Mutating a minibinder against a Paenibacillus WXG100 protein

The target is a WXG100 family type VII secretion target from Paenibacillus.

Target sequence: MSTIKITPEQLHHVSTQVEQARQQLEQIRGELTRQIMFVRMMWTGATQERFFYEFERSDPILDKALESMVNTSKELKVIATRFEDADAQR

Starting binder: MSSEEGLSERERRLLAEIDEGLGKLLRVYLRRARRAVEGVVDLLEEARELLREQARRAGEEPDEEALERLERAVRRHREVLERFAAR

Predicted structure:
Amino acid sequence: MSTIKITPEQLHHVSTQVEQARQQLEQIRGELTRQIMFVRMMWTGATQERFFYEFERSDPILDKALESMVNTSKELKVIATRFEDADAQR
Amino acid sequence: MSSEEGLSERERRLLAEIDEGLGKLLRVYLRRARRAVEGVVDLLEEARELLREQARRAGEEPDEEALERLERAVRRHREVLERFAAR
Repeated sequence: MSTIKITPEQLHHVSTQVEQARQQLEQIRGELTRQIMFVRMMWTGATQERFFYEFERSDPILDKALESMVNTSKELKVIATRFEDADAQR
Repeated sequence: MSSEEGLSERERRLLAEIDEGLGKLLRVYLRRARRAVEGVVDLLEEARELLREQARRAGEEPDEEALERLERAVRRHREVLERFAAR
């Protein structure tokens, strides 16, 4: 007979997956930033203004997503610890 | 002011093609970023269901504080998704 409970391990696993998503998003932003820097070094003129404008509008969205993922990963760890503590008191 | 003065029609067409390619590149990266956020929403909903199922099987009320934390996290990420859609 097994104990039917959500385990802290399951919550820690979700937290790790959120952190992996954060790292992936950071990599996406880094790759994009490097491409932008390359274009700025190789290219001058008005034809790129729309592209850079769209990038500048996108960056705050990426920042907010990264901040939210950091906070969520921490929150999942707090919840997992609460269940770990409850289990230890048994 | 404009570094495009003196460009031939051929050079202007090449610049337009490059600009179009950069637009596609940006959209590819933004789509990947959006998918990462969508994945986090899915993970959070899974965590919420696990909390509810555990409480149901134990015959107890769910941990409301934990559920509220995860609900707020879901809302934060859905707001980010709305910003992607508003572009």

Every structure and binding outcome described here is a computational prediction, and none has been measured.

1. Problem: Is the L51N/E65D/R69N/R83N variant predicted to retain less affinity than the reference, the best binder so far (initially the starting one)? Solution: Yes, it retains less. In the binder's first helix, Asn51 gives up leucine's packing on target Phe83 and reaches target Ile4 and Ile6. In the second, the shorter Asp65 loses a salt bridge to target Arg82, as does the unchanged binder Asp63. These losses may outweigh the relief of removing binder Arg69's like charge near that arginine. Binder Asn83 still touches target Ile61.

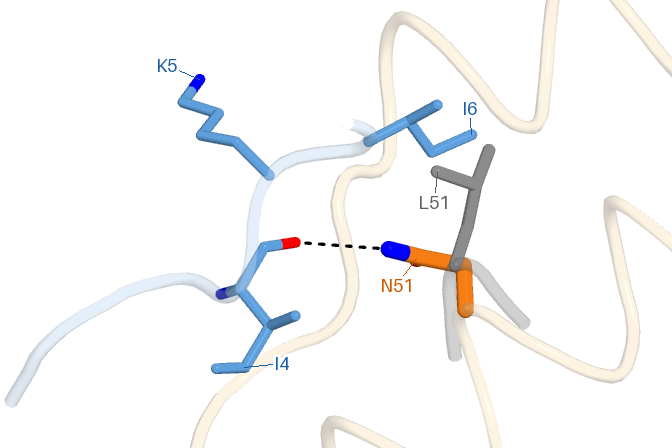
L51N near target Ile4, Lys5 and Ile6, with the old binder laid onto the new pose (old side chain gray, new orange, target residues blue). In every panel, a dashed line is a polar contact in that particular model; the discussion ignores those that don't recur across predictions.

2. Problem: How does predicted affinity change with E4V/L15Y/Y29F/L44S? Solution: It falls sharply, and no reliable complex emerges. In the reference, binder Glu4 hydrogen-bonds to target Thr47, while binder Leu15, Tyr29 and Leu44 lie against target Trp43, Leu32 and Thr72, respectively. Valine lacks a hydrogen-bonding side chain and serine offers little packing surface, but no single mutation can be blamed.

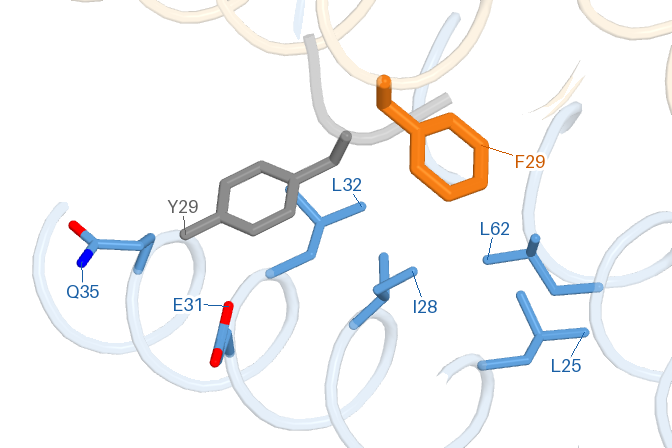
Y29F, overlaid on the earlier pose, near target Ile28, Glu31 and Leu32.

3. Problem: Should the L70K variant be considered a predicted downgrade from the reference? Solution: Yes, a severe one, with no convincing binding mode. Leu70, in the binder's second helix, rests on target Leu76 and Ile79. Lysine probably fails because it puts a charge against this hydrophobic patch, where shedding water is costly.

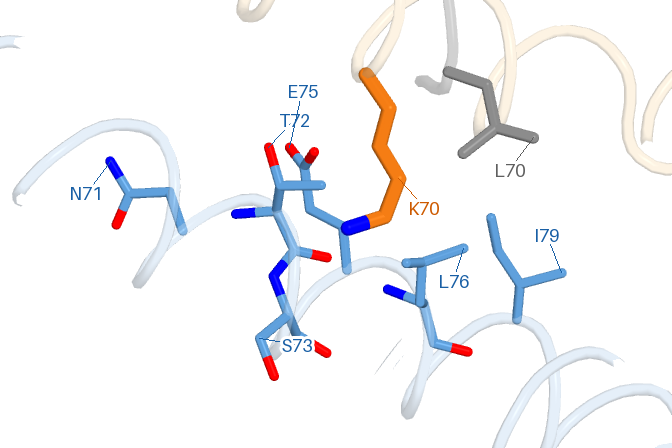
L70K, overlaid on the earlier pose, near target Leu76 and Ile79.

4. Problem: Is S3L/L50F/A66L/R87I predicted to retain less affinity than the reference? Solution: Yes, far less. At the binder's ends, Leu3 loses serine's hydrogen bond to target Gly45, and Ile87 loses arginine's salt bridge to target Glu54 and hydrogen bond to target Ser58. Binder Phe50 shifts from target Gln10 to Ile6, and binder Leu66 stays on target Ile79. The added hydrophobic bulk apparently cannot repay the lost polar contacts, and may itself fit poorly.

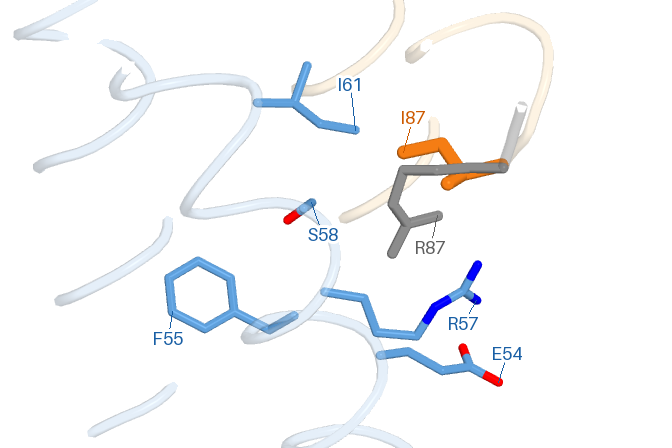
R87I with target Glu54, Arg57, Ser58 and Ile61.

5. Problem: What happens to predicted affinity with S3P/E4K/L15F/L25N? Solution: It holds steady, and the reference stays. The binder's N-terminal loop loses its hydrogen bonds to target Gly45 and Thr47, which suggests they matter little. In the first helix, binder Phe15 keeps leucine's contact with target Trp43, and binder Asn25 replaces packing on target Gln35 with a hydrogen bond, a natural pairing of two amides.

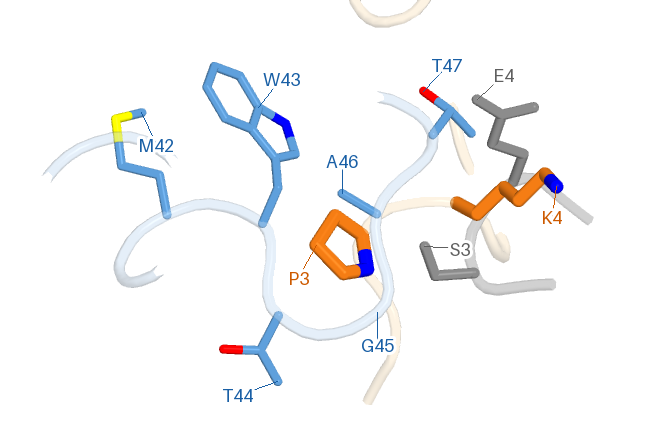
E4K and S3P beside target Thr44, Gly45 and Thr47.

6. Problem: Would S3Q count as a predicted downgrade? Solution: No, essentially a lateral move, and it is not kept. Binder Gln3 only grazes target Ala46, whereas serine bonded to the backbone of target Gly45. Tested alone, that bond appears dispensable.

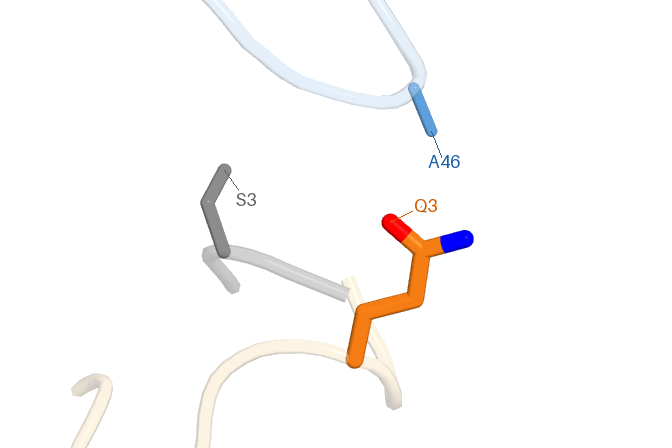
S3Q near target Ala46, with the old binder laid onto the new pose.

7. Problem: Is L25E/Y29R/L50G/R87L expected to retain less affinity than the reference? Solution: Yes, much less, and its placement on the target is uncertain. Charges replace binder Leu25 and Tyr29, which packed along target residues 28 to 35. Binder Leu87 cannot form arginine's salt bridge to target Glu54, and Gly50 removes the side chain that touched target Gln10 while possibly loosening the binder's helix. These effects cannot be separated.

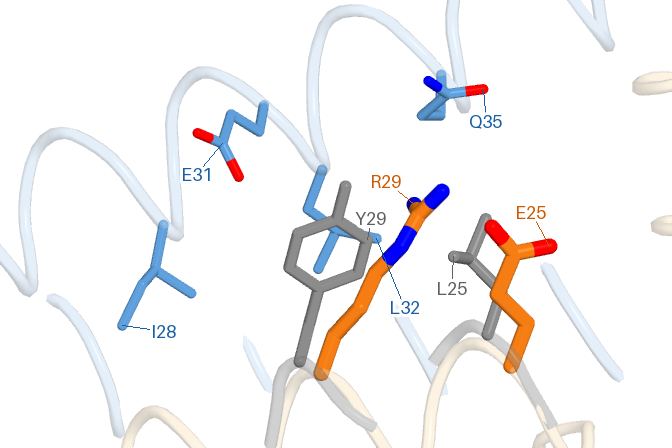
Y29R and L25E, overlaid on the earlier pose, near target Glu31, Leu32 and Gln35.

8. Problem: How does predicted affinity respond to L22Q/R32L/A47Y/L50V? Solution: It drops steeply. In the binder's first helix, Gln22 loses leucine's contact with target Val39 and sets a polar group against target Phe51, while Leu32 forfeits arginine's salt bridge to target Glu31. Binder Tyr47 and Val50 both reach target Ile6, but binder Val40 loses target Met69, so the bulky tyrosine may be disturbing the fit nearby.

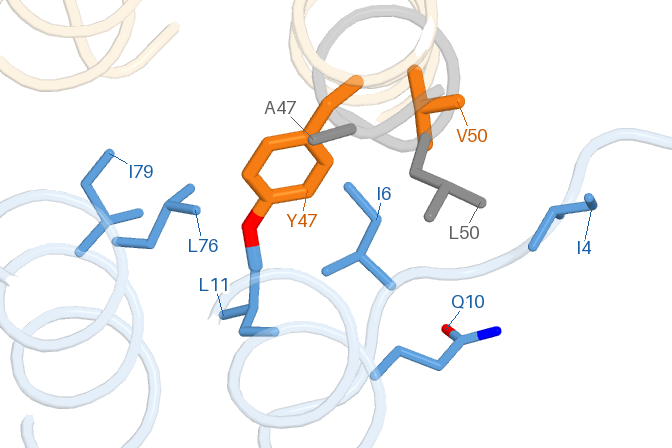
A47Y and L50V with target Ile6, Gln10 and Leu11.

9. Problem: Is A33Y/H77N/V80S/F84V a predicted downgrade from the reference? Solution: Yes, a large one, leaving no trustworthy complex. In the reference's second helix, His77 bonds to target Ser68, Val80 covers target Lys64 and Ala65, and Phe84 covers target Ile61 and Leu62. Smaller residues probably thin this strip, while tyrosine may crowd the space between binder Ala33 and target Leu25, Ile28 and Leu62.

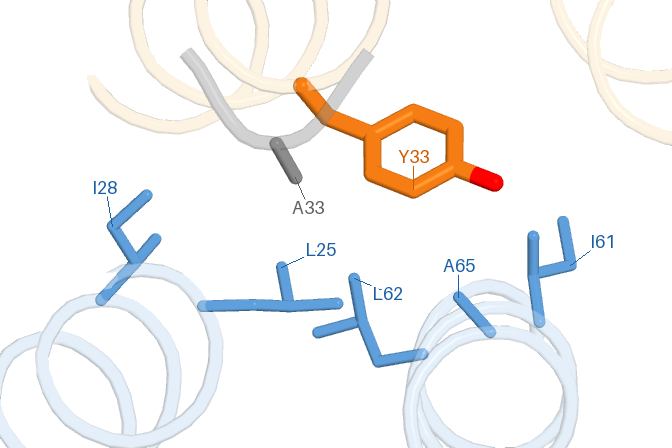
A33Y, overlaid on the earlier pose, near target Leu25, Ile28 and Leu62.

10. Problem: Does L26A/V40E/L50I/H77R retain less predicted affinity than the reference? Solution: Yes, far less, and the model cannot place it with confidence. Binder Val40 had packed on target Val18 and Met69, an unwelcoming site for a carboxylate. Alanine also removes most of binder Leu26's reach toward target Leu32. Either could contribute, as could the mutations facing target Gln10 and Ser68.

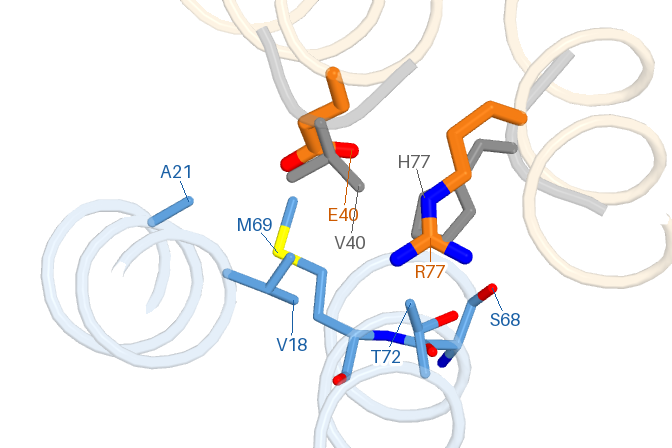
V40E and H77R, overlaid on the earlier pose, near target Val18, Ser68 and Met69.

11. Problem: What change in predicted affinity results from A47T? Solution: It rises, and this variant becomes the reference. In the binder's first helix, Thr47 only brushes target Leu11 and Val14, much as alanine brushed target Leu11 and Leu76, so direct contacts do not explain the gain. Elsewhere a few contacts lapse, but binder Leu50 meets target Ile4, binder Gln54 bonds to the backbone of target Ile6, and binder Asp63 meets target Phe83. Threonine may help by subtly reseating the binder.

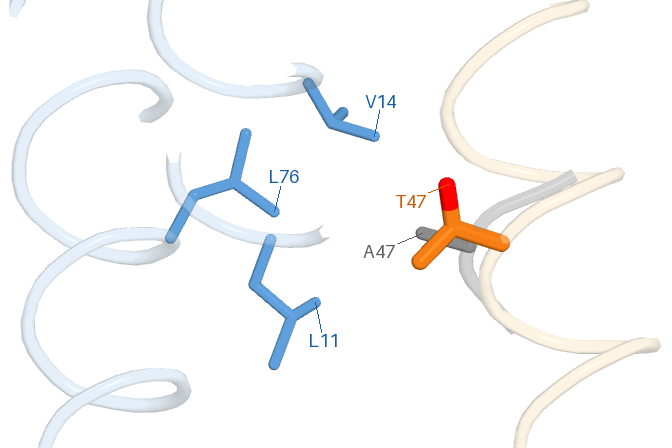
A47T with target Leu11, Val14 and Leu76.

12. Problem: Should L26N be considered a predicted downgrade from the new reference? Solution: Yes, a downgrade. Leu26, in the binder's first helix, packs on target Leu32 and Glu54, whereas asparagine leaves both and hydrogen-bonds to target Ser58. Binder Leu50 also loses target Ile4. One polar bond seems a poor exchange for leucine's nonpolar coverage.

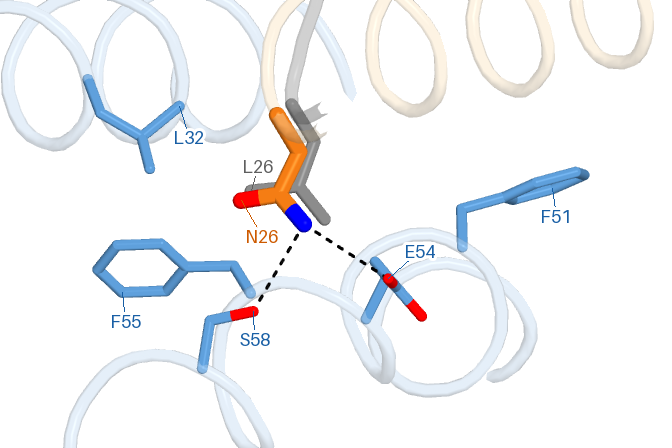
L26N with target Leu32, Glu54 and Ser58.

13. Problem: Is L26Q/R57Q/R69Y/R76K predicted to retain less affinity than the reference? Solution: Yes, much less. Binder Gln26 keeps target Leu32 but loses target Glu54. Binder Tyr69 trades arginine's salt bridge to target Glu75 for backbone hydrogen bonds, and both it and binder Leu70 lose target Ile79. Binder Gln57 gains a bond to target Ile4, while binder Lys76 makes little contact. The weakened packing plausibly outweighs the new bonds.

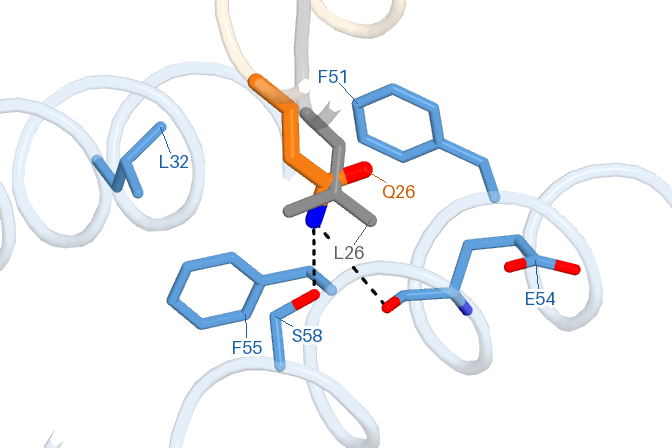
L26Q with target Leu32, Phe51 and Glu54.

14. Problem: How does L30G/L50F/A66L/L70I alter predicted affinity? Solution: It falls sharply. Binder Gly30 loses target Ser58, binder Phe50 loses target Ile4, and binder Ile70 loses target Ile79. Binder Leu66 reaches target Phe83, but binder Leu51 and Asp63 no longer do. Side-chain shape may therefore matter as much as hydrophobicity here, though glycine could also destabilize the helix.

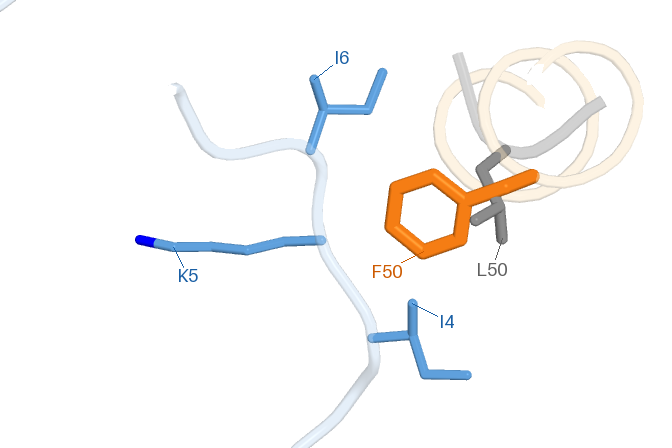
L50F with target Ile4, Lys5 and Ile6.

15. Problem: Does L22W amount to a predicted downgrade? Solution: No, it is about level, and the reference stands. Binder Trp22 preserves leucine's packing on target Val39 and Phe51 and adds target Gln35, while binder Leu50 loses target Ile4. The site seems to accept a larger hydrophobic residue without rewarding it.

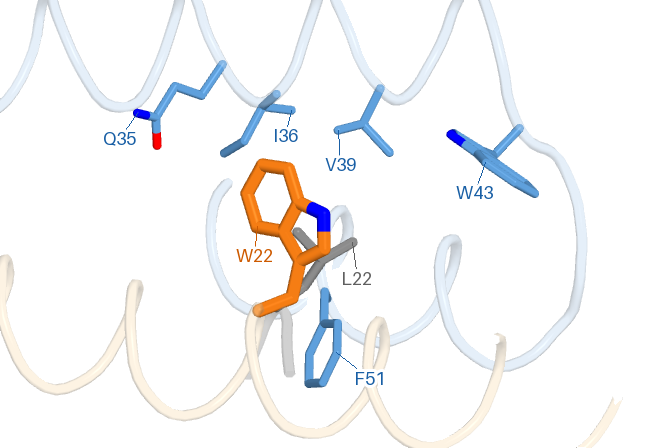
L22W with target Gln35, Val39 and Phe51.

16. Problem: Is R10E/D19E/Y29R/E65M expected to retain less affinity than the reference? Solution: No, it holds more and becomes the reference. Binder Glu19 keeps aspartate's salt bridge to target Arg50 and, being longer, also bonds to target Thr47. Binder Arg29 leaves target Ile28 but still packs on target Leu32, adding a salt bridge to target Glu31 and a hydrogen bond to target Gln35. Binder Met65 keeps only the packing on target Arg82, and binder position 10 makes no lasting contact. The new polar contacts plausibly help, though none is tested alone. Y29R also appeared in variant 7, so that loss probably depended on the accompanying mutations.

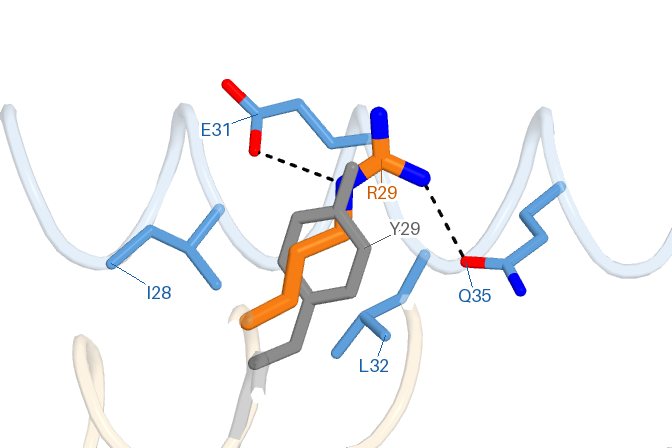
Y29R with target Glu31, Leu32 and Gln35.

17. Problem: What does E19D/L22E/V37Y/R76V do to predicted affinity? Solution: It falls steeply. Binder Asp19 turns to target Gln48, abandoning target Thr47 and Arg50. Binder Glu22 loses target Trp43 and Phe51, and binder Val76 loses arginine's bonds to target Ser68, Thr72 and Glu75. Binder Tyr37 extends its packing from target Met69 to Leu25 and Ala65, evidently without compensating. Since earlier references carried Asp19, the other mutations are likelier causes.

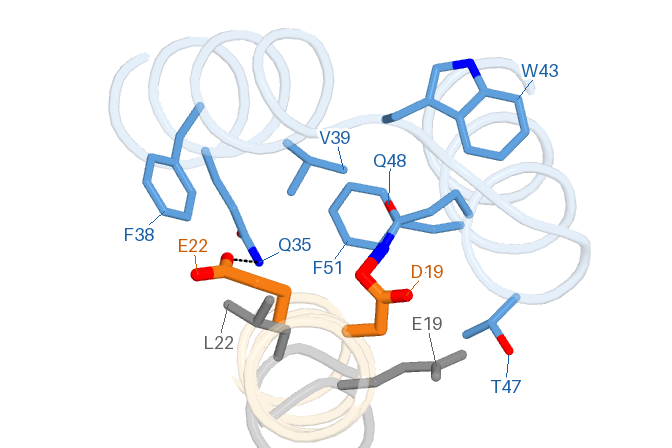
L22E and E19D with target Gln35, Trp43, Thr47, Gln48 and Phe51.

The best design overall is variant 16, which carries R10E/D19E/Y29R/A47T/E65M. It is predicted to bind better than the starting binder, with a confidently modelled interface.

Final binder: MSSEEGLSEEERRLLAEIEEGLGKLLRVRLRRARRAVEGVVDLLEETRELLREQARRAGEEPDEMALERLERAVRRHREVLERFAAR

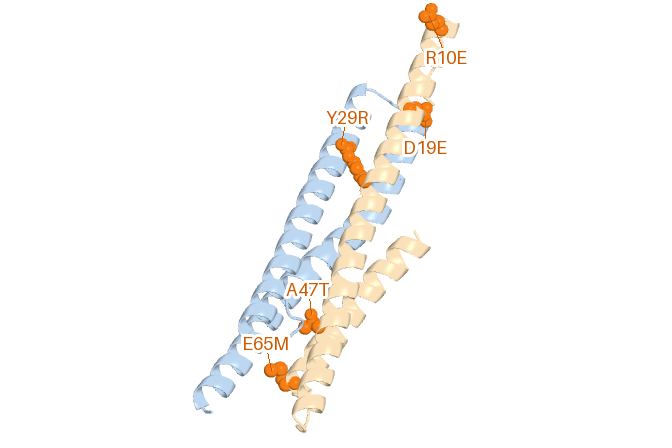
The final complex, with the target pale blue, the binder pale orange and side chains that differ from the start as orange spheres.

The predictions favor a binder that lays hydrophobic side chains from both helices along this target. Single mutations give the firmest evidence: leucine at binder position 70 against target Ile79, leucine at 26 against target Leu32, leucine or tryptophan at 22 against target Phe51, and threonine over alanine at 47. Combined mutations suggest, less certainly, keeping binder Val40 on target Met69, Leu50 on target Ile4 and Ile6, and Val80 and Phe84 along target residues 61 to 65.

Around this packing, the favored design pairs binder Glu19 with target Arg50, binder Arg29 and Arg32 with target Glu31, binder Arg69 and Arg76 with target Glu75, and binder Asp63 with target Arg82. Binder positions 3 and 4 appear tolerant of change. The predictions argue against charged or polar replacements at binder positions 22, 26, 40 and 70, and give no support to adding bulk merely to gain contacts.